# Substitutions in a nanobody against proteasome assembly chaperone 4

This site on Torulaspora proteasome assembly chaperone 4 poses a problem of mixed chemistry. Its helices present leucine, isoleucine and valine close to lysine and arginine, while a neighboring loop and strand offer an acid, an amide and backbone groups. A binder has to cover the nonpolar surface without stranding the polar groups around it.

Target sequence, possibly a single domain: MSTRTVSHTVSSPVSSPIELIATLPTDPQSRKIPITVILGFKTVEDEEPMSLASYHYAIPYRDTDQVVSTPLLDTNNDWIRDITRQVATIMCKKFHKPCYVGWSNALGQHTTPDQLFVVKNCIEFINDQLNK

Starting nanobody: DVQLVESGGGLVHPGGSLRLSCAASGRLSFDSSMGWFRQAPGKDREFVAAINRFFDSTYYADSVQGRFTISRDNDKNSVYLQMNSLKPEDTAVYYCAASRNLIGVTEEENYDYWGRGTQVTVSS

Predicted structure:
């Protein structure tokens, strides 16, 4: 298979746990098969319909180390918009692969964690998975 | 809100050096980029150099590659441009700029915050 799907939970003392579901190329040297990540706060109730609140696409710019990106589904929630873009663009630059990143729920009553903490946890997990 | 304050501009002879500084007040995101643009009289503003906070990646315009060095101090929210081997064509107003992210760091439309500029003049 050219891709595989994995999941992870990011735990933080200041927020609900964050669920991460990722689809990765099985070949870590692939430059064409994207990394796809869906994030969201873990909910106690799995019955609620999930909706995608934000979705972002990032790609390497030609043969440079620059990244270009665009929202595919935009939001006026600053935290959700920023974290979605940050994960997408930072993964794209670090792994030199196309990246799709979405956030799957509204913030609701959740306390938002530090954005750097979320990004570093996502990057570490994806890096570990690509090196398996 | 973010304010950028430049310093270090001035007059210098060809072959001389100057060091520009830019301090940001307010909060920049951890993945922001900071950079320098310049505008000579009657010309469009052009990219000079940039550095990204998260990756420490540096970028230079071809016209300054090898002569200018960008650096930063994360603790002081500051960026510096060491300009060596200055030429008359480097004469311009130099603007500090900052963005909220790492996207397209050589393109001025991707920068959200701008300083007021500092004059650099290279003449005999």
């Amino acid at each position: 298979m050219s891709t595989r799907t994995v999941s992870h939970t990011v735990s933080s003392p200041v927020s609900s746990p964050i669920e991460l579901i990722a689809t990765l190329p099985t070949d870590p040297q692939s430059r064409k098969i994207p990394i796809t990540v869906i994030l969201g706060f873990k909910t106690v109730e799995d019955e609620e319909p999930m909706s995608l609140a934000s979705y972002h696409y990032a790609i390497p710019y030609r043969d440079t180390d620059q990244v270009v990106s665009t929202p595919l589904l935009d939001t006026n929630n600053d935290w959700i918009r920023d974290i979605t873009r940050q994960v997408a663009t930072i993964m794209c630059k670090k792994f030199h692969k196309p990246c799709y990143v979405g956030w799957s729920n509204a913030l609701g009553q959740h306390t938002t964690p530090d954005q750097l903490f979320v990004v570093k946890n996502c990057i570490e997990f994806i890096n570990d998975q690509l090196n398996k | 809100d973010v304010q950028l304050v430049e310093s270090g501009g001035g007059l210098v002879h060809p072959g001389g050096s100057l060091r520009l500084s830019c301090a940001a007040s307010g909060r920049l995101s951890f993945d922001s980029s900071m950079g320098w643009f310049r505008q000579a009289p009657g010309k469009d503003r052009e990219f000079v150099a940039a550095i990204n906070r998260f990756f420490d990646s540096t970028y230079y315009a071809d016209s300054v590659q090898g002569r200018f060095t960008i650096s930063r101090d994360n603790d002081k929210n500051s960026v510096y441009l060491q300009m060596n081997s200055l030429k008359p064509e480097d004469t311009a107003v130099y603007y500090c700029a900052a963005s909220r992210n790492l996207i397209g760091v050589t393109e001025e439309e991707n920068y959200d915050y701008w300083g007021r500029g500092t004059q650099v003049t290279v003449s005999s």

Residues are numbered sequentially along each chain, not by an antibody scheme. All structures and binding outcomes here came from computation, and none was measured.

At the start, the binder's F30, F54, F55 and L102 gathered around target I90. Binder Y59 hydrogen-bonded to target D65 and K93, and the backbone of binder G104 paired with that of target V67. Each mutant was built from the incumbent, the best design so far, and compared with it.

## L102->F

L102->F was predicted to impair binding. In CDR3, the phenylalanine touched the same target residues as the leucine: V67, T89, I90 and K93. Elsewhere, binder I103 gained contact with target V67, but binder F55 lost target K94 and binder Y59 lost target D65. The larger, rigid ring may have fitted only by displacing its neighbors.

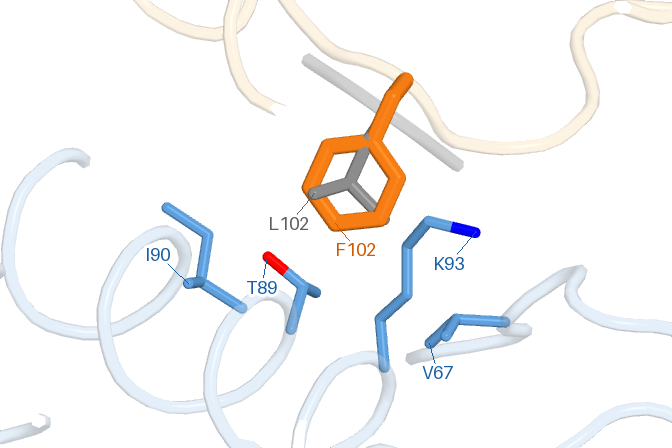
L102->F beside target V67, T89, I90 and K93, with the old side chain gray, the new one orange and target residues blue. The close-ups each come from a single predicted structure, whose polar contacts are dashed; some don't hold up in repeat predictions, and the text doesn't count them.

## I103->K

Predicted affinity was far lower with I103->K. The CDR3 isoleucine had rested against target T89, whereas the mutant could not be placed reliably on the target. Lysine probably suited this spot poorly because it replaced a branched hydrocarbon with a positive charge near target R85.

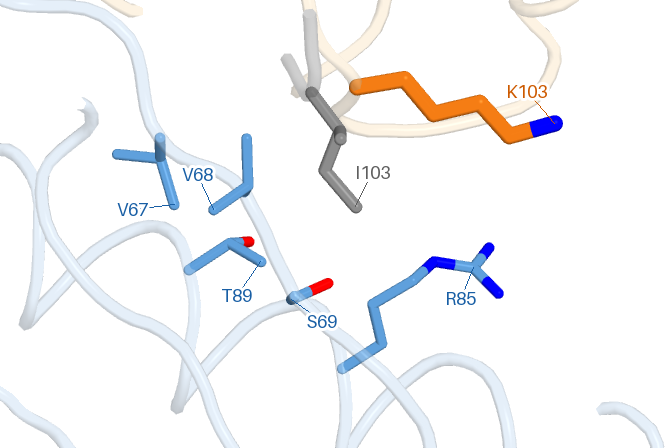
I103->K laid onto the incumbent's pose, with target V67, V68, S69, R85 and T89.

## S29->R and F54->R

Together, S29->R and F54->R were expected to reduce affinity sharply. S29 in CDR1 had only grazed target Q86, while F54 in CDR2 had covered target I90 and L116. No dependable model of the complex emerged. Trading a ring for a charge on that nonpolar patch was a plausible cause, although the two effects could not be separated.

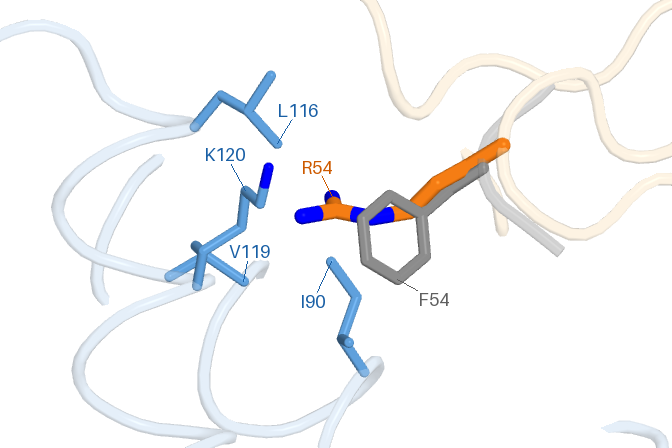
F54->R laid onto the incumbent's pose, with target I90, L116, V119 and K120.

## F30->S

The F30->S mutant was predicted to bind much worse. This CDR1 ring had spanned target Q86, I90, Q115, L116 and V119, and without it the binding arrangement became uncertain. Serine is small and polar, so it presumably left much of that helical surface uncovered.

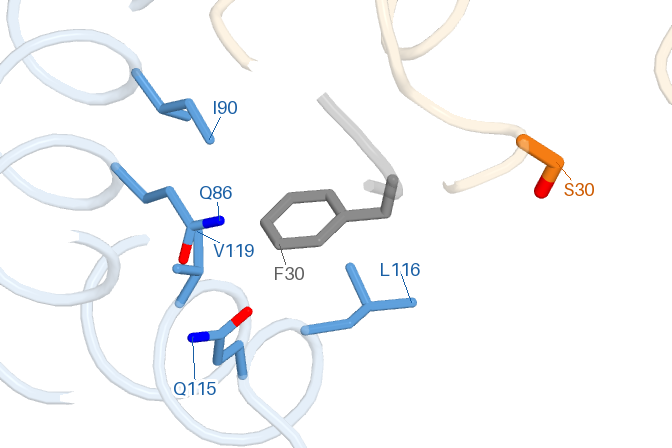
F30->S laid onto the incumbent's pose, with target Q86, I90, Q115, L116 and V119.

## Y59->H and L102->W

Combining Y59->H with L102->W was predicted to impair binding severely, and left no credible docked structure. Histidine is shorter than tyrosine and may have missed the hydrogen bonds to target D65 and K93. Tryptophan added still more bulk between target V67 and I90 than phenylalanine had. Either change could have been responsible.

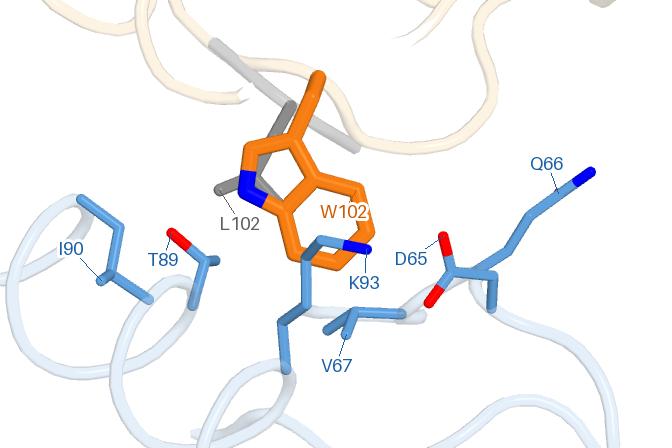
L102->W with target D65, Q66, V67, T89, I90 and K93.

## F54->H and G104->T

With F54->H and G104->T, predicted affinity was much lower. The mutant's placement was unreliable, so only the old contacts offered clues. Histidine would be a more polar cover for target I90 and L116. Threonine lacks glycine's conformational freedom and might have disturbed the backbone hydrogen bond to target V67. Neither was tested alone.

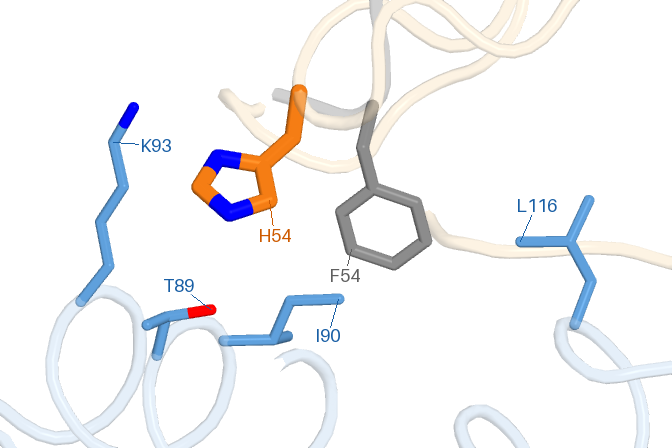
F54->H with target T89, I90, K93 and L116.

## F54->W

F54->W was expected to enhance affinity. The indole kept phenylalanine's contacts with target I90 and L116 and extended to V119 and K120, suggesting that this helical patch had room for a broader ring.

Binder F30 lost contact with target I90, binder S57 lost its hydrogen bond to target K93, and binder Y59 shifted its bond with target D65 to that residue's backbone. Despite the losses, this mutant became the incumbent.

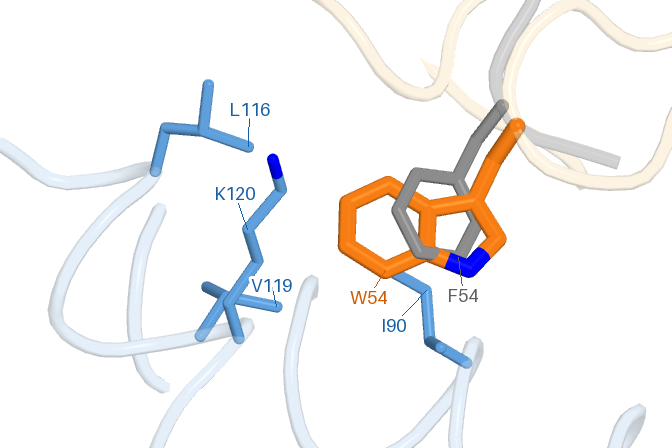
F54->W with target I90, L116, V119 and K120.

## Y59->R

Y59->R was predicted to bind far worse than the new incumbent. Arginine formed a salt bridge with target D65 but gave up tyrosine's hydrogen bonds to the D65 backbone and K93, and its close fit against D65 and Q66. In CDR3, V105 and T106 lost contacts with target Q66, and I103 lost target R85. An exposed salt bridge, which competes with water, apparently could not replace that network.

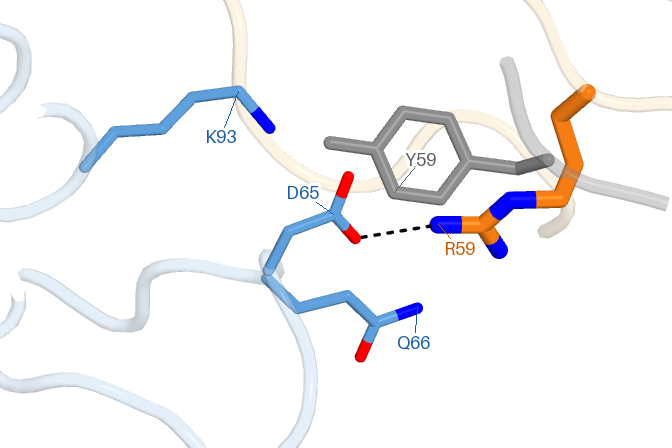
Y59->R with target D65, Q66 and K93.

## N101->Y

Predicted affinity was lower for N101->Y. The asparagine had lain against target R85. Tyrosine kept that contact and also reached target D82, hydrogen-bonding to it. However, binder L102 lost target V67, and binder I103 lost target R85 and T89. Accommodating the ring may have pulled the adjoining stretch of CDR3 out of its seat.

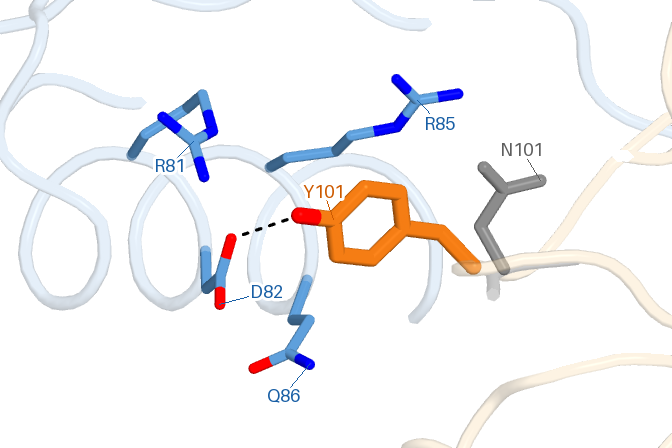
N101->Y with target R81, D82, R85 and Q86.

## S57->N

S57->N was expected to reduce affinity. The CDR2 serine had made only marginal contact with target D65 and K93. Asparagine gained a hydrogen bond to D65, but binder Y59 lost its bond to the D65 backbone. The new bond thus seemed to come at the expense of an established one.

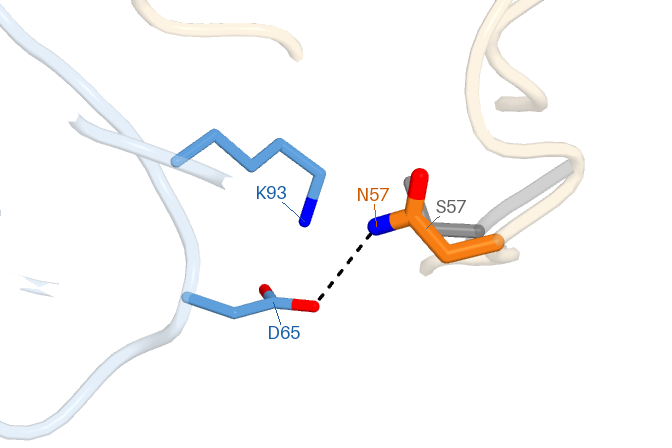
S57->N with target D65 and K93.

## Y59->F and I103->V

The pairing of Y59->F and I103->V was predicted to impair binding greatly. Phenylalanine stayed against target D65 and Q66 but, lacking a hydroxyl, made no hydrogen bond to D65 or K93. Isoleucine had fitted against target V68, R85 and T89, whereas the shorter valine merely brushed V67, S69 and T89. Both conservative changes removed interactions, and their shares of the cost were unknown.

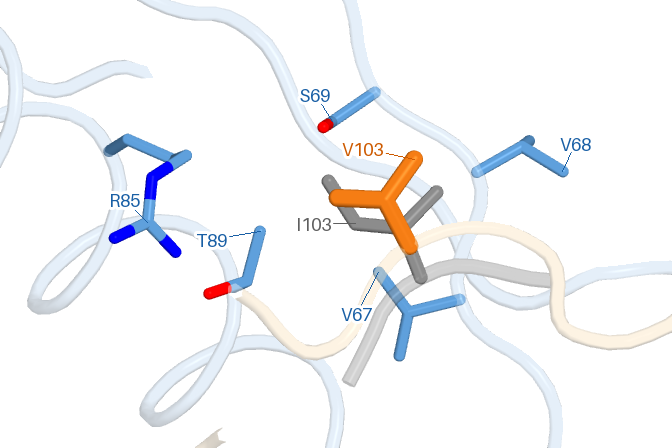
I103->V with target V67, V68, S69, R85 and T89.

## L102->E

L102->E gave a far lower predicted affinity. Leucine had nestled among target V67, T89, I90 and K93, but the glutamate mutant had no trustworthy bound arrangement. Although K93 offered a possible charge partner, stripping water from a carboxylate in these largely nonpolar surroundings probably cost too much.

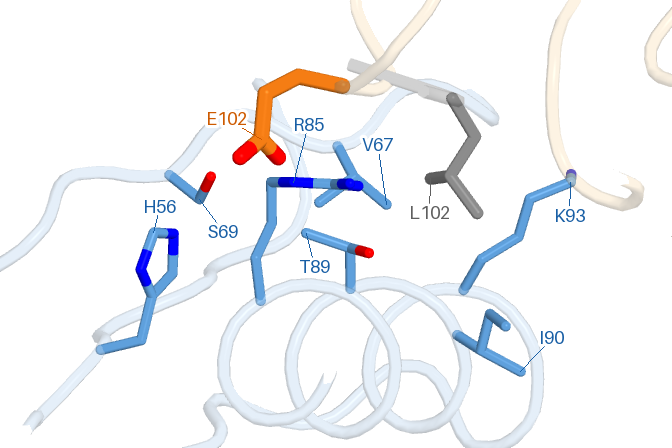
L102->E laid onto the incumbent's pose, with target H56, V67, S69, R85, T89, I90 and K93.

## S29->N

The S29->N mutant was predicted to bind worse. Serine had skimmed target Q86, and asparagine did little more, lightly touching R85 and Q86. At a distance, binder T106 lost its close fit against target Q66. These contacts did not clearly explain the outcome.

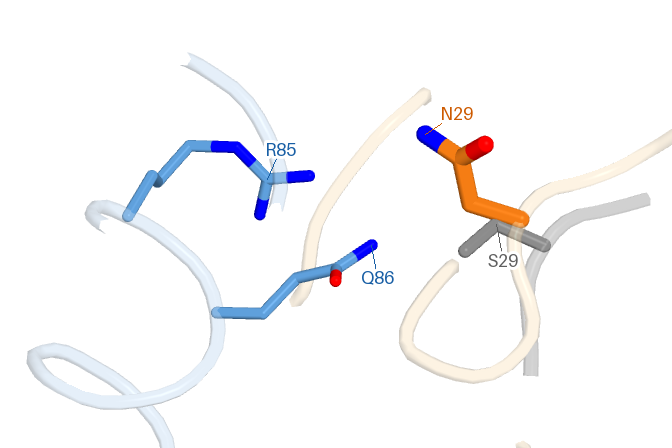
S29->N with target R85 and Q86.

## W54->Y and V105->I

W54->Y together with V105->I was predicted to improve binding. Tyrosine retained target I90 and L116 while giving up V119 and K120, and binder F30 regained I90. In CDR3, isoleucine kept valine's backbone hydrogen bond and close contact with target Q66.

The smaller ring may have shared the patch with F30 more comfortably, or isoleucine may have covered Q66 more fully. Neither substitution could be credited alone, and both passed into the new incumbent.

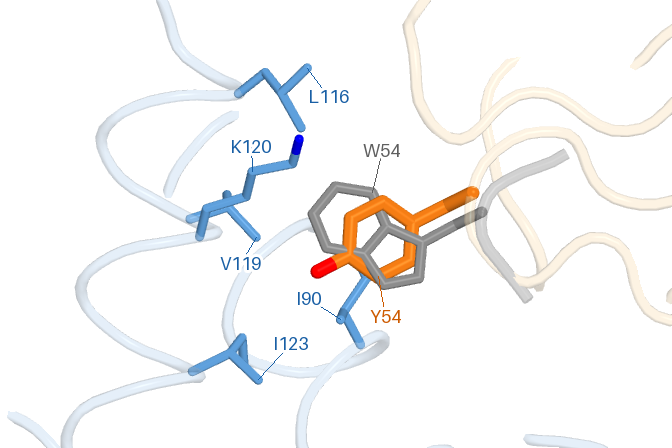
W54->Y with target I90, L116, V119, K120 and I123.

## T106->N

For T106->N, predicted affinity was lower. The CDR3 threonine had both hydrogen-bonded to target Q66 and pressed against it, while asparagine made only glancing contact. Although both side chains are polar, threonine's compact, branched shape probably positioned its bonding group better.

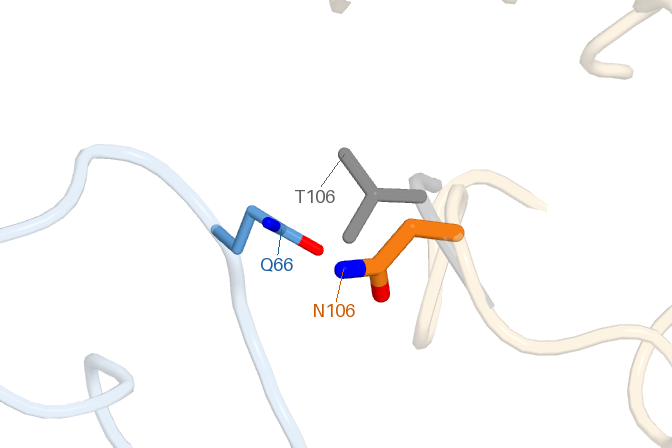
T106->N with target Q66.

## S29->D and L102->I

S29->D with L102->I was expected to reduce affinity substantially, and the complex could not be modelled with confidence. Aspartate added a charge where serine had scarcely met target Q86. Isoleucine kept leucine's size but branches nearer the backbone, which may have spoiled the fit against target V67, T89 and I90. The paired change left the cause open.

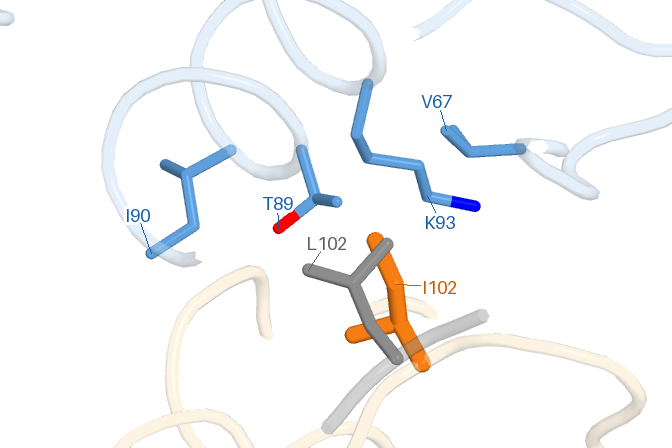
L102->I with target V67, T89, I90 and K93.

## S57->D and T106->R

S57->D and T106->R together were predicted to impair binding. Aspartate turned serine's faint contact with target K93 into a salt bridge, but sat close to the like charge of target D65. Arginine lost threonine's hydrogen bond and snug contact with target Q66.

Binder S29 gained a hydrogen bond to target Q86, while binder D31, Y59 and I103 loosened from target Q86, D65 and R85, respectively. Repulsion and lost contacts may together have outweighed the gains.

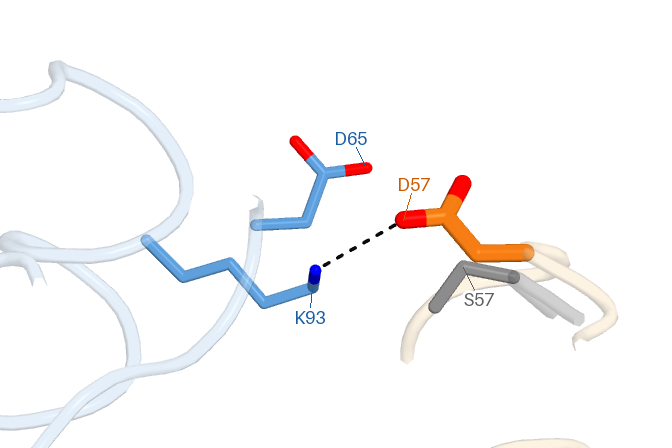
S57->D with target D65 and K93.

## The final design

The best design overall was the W54->Y, V105->I mutant, which differed from the start by F54->Y and V105->I. It was predicted to bind better than the starting nanobody, with moderate confidence in its modelled interface.

Final sequence: DVQLVESGGGLVHPGGSLRLSCAASGRLSFDSSMGWFRQAPGKDREFVAAINRYFDSTYYADSVQGRFTISRDNDKNSVYLQMNSLKPEDTAVYYCAASRNLIGITEEENYDYWGRGTQVTVSS

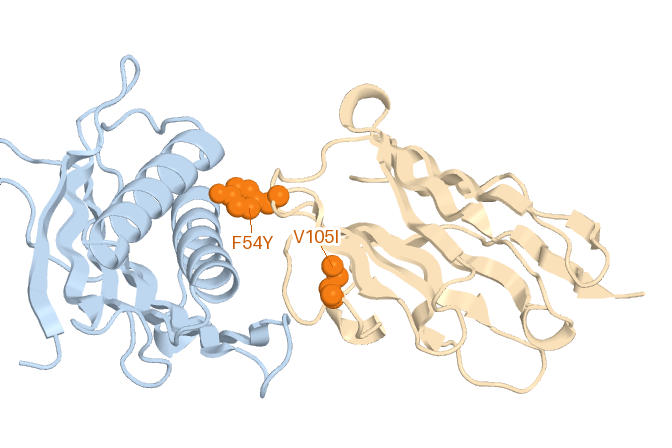
The final complex, with the target pale blue, the binder pale orange and side chains that differ from the start as orange spheres.

## What this target wants from a binder

On the helices, the predictions favored aromatic cover. Binder F30 spanned the patch around target I90, L116 and V119, with F55 reaching K93 and K94. Position 54 did best with tryptophan or, alongside I105, tyrosine. In CDR3, the favored side chains were aliphatic: leucine at 102 against target V67, T89 and I90, and isoleucine at 103 against target R85 and T89.

At the polar edge, the predictions favored keeping binder Y59 bonded to target D65 and K93, G104 paired with the target V67 backbone, and I105 and T106 against target Q66. Binder D31 formed a salt bridge with target R85 in the final model, though it was never varied. No mutant that replaced binder S29, S57 or N101 came out ahead.

The predictions argued against charges at 102 or 103, extra bulk at 101 or 102, and a small polar residue at 30. They also disfavored new hydrogen bonds or salt bridges gained at the cost of contacts that neighboring residues already made.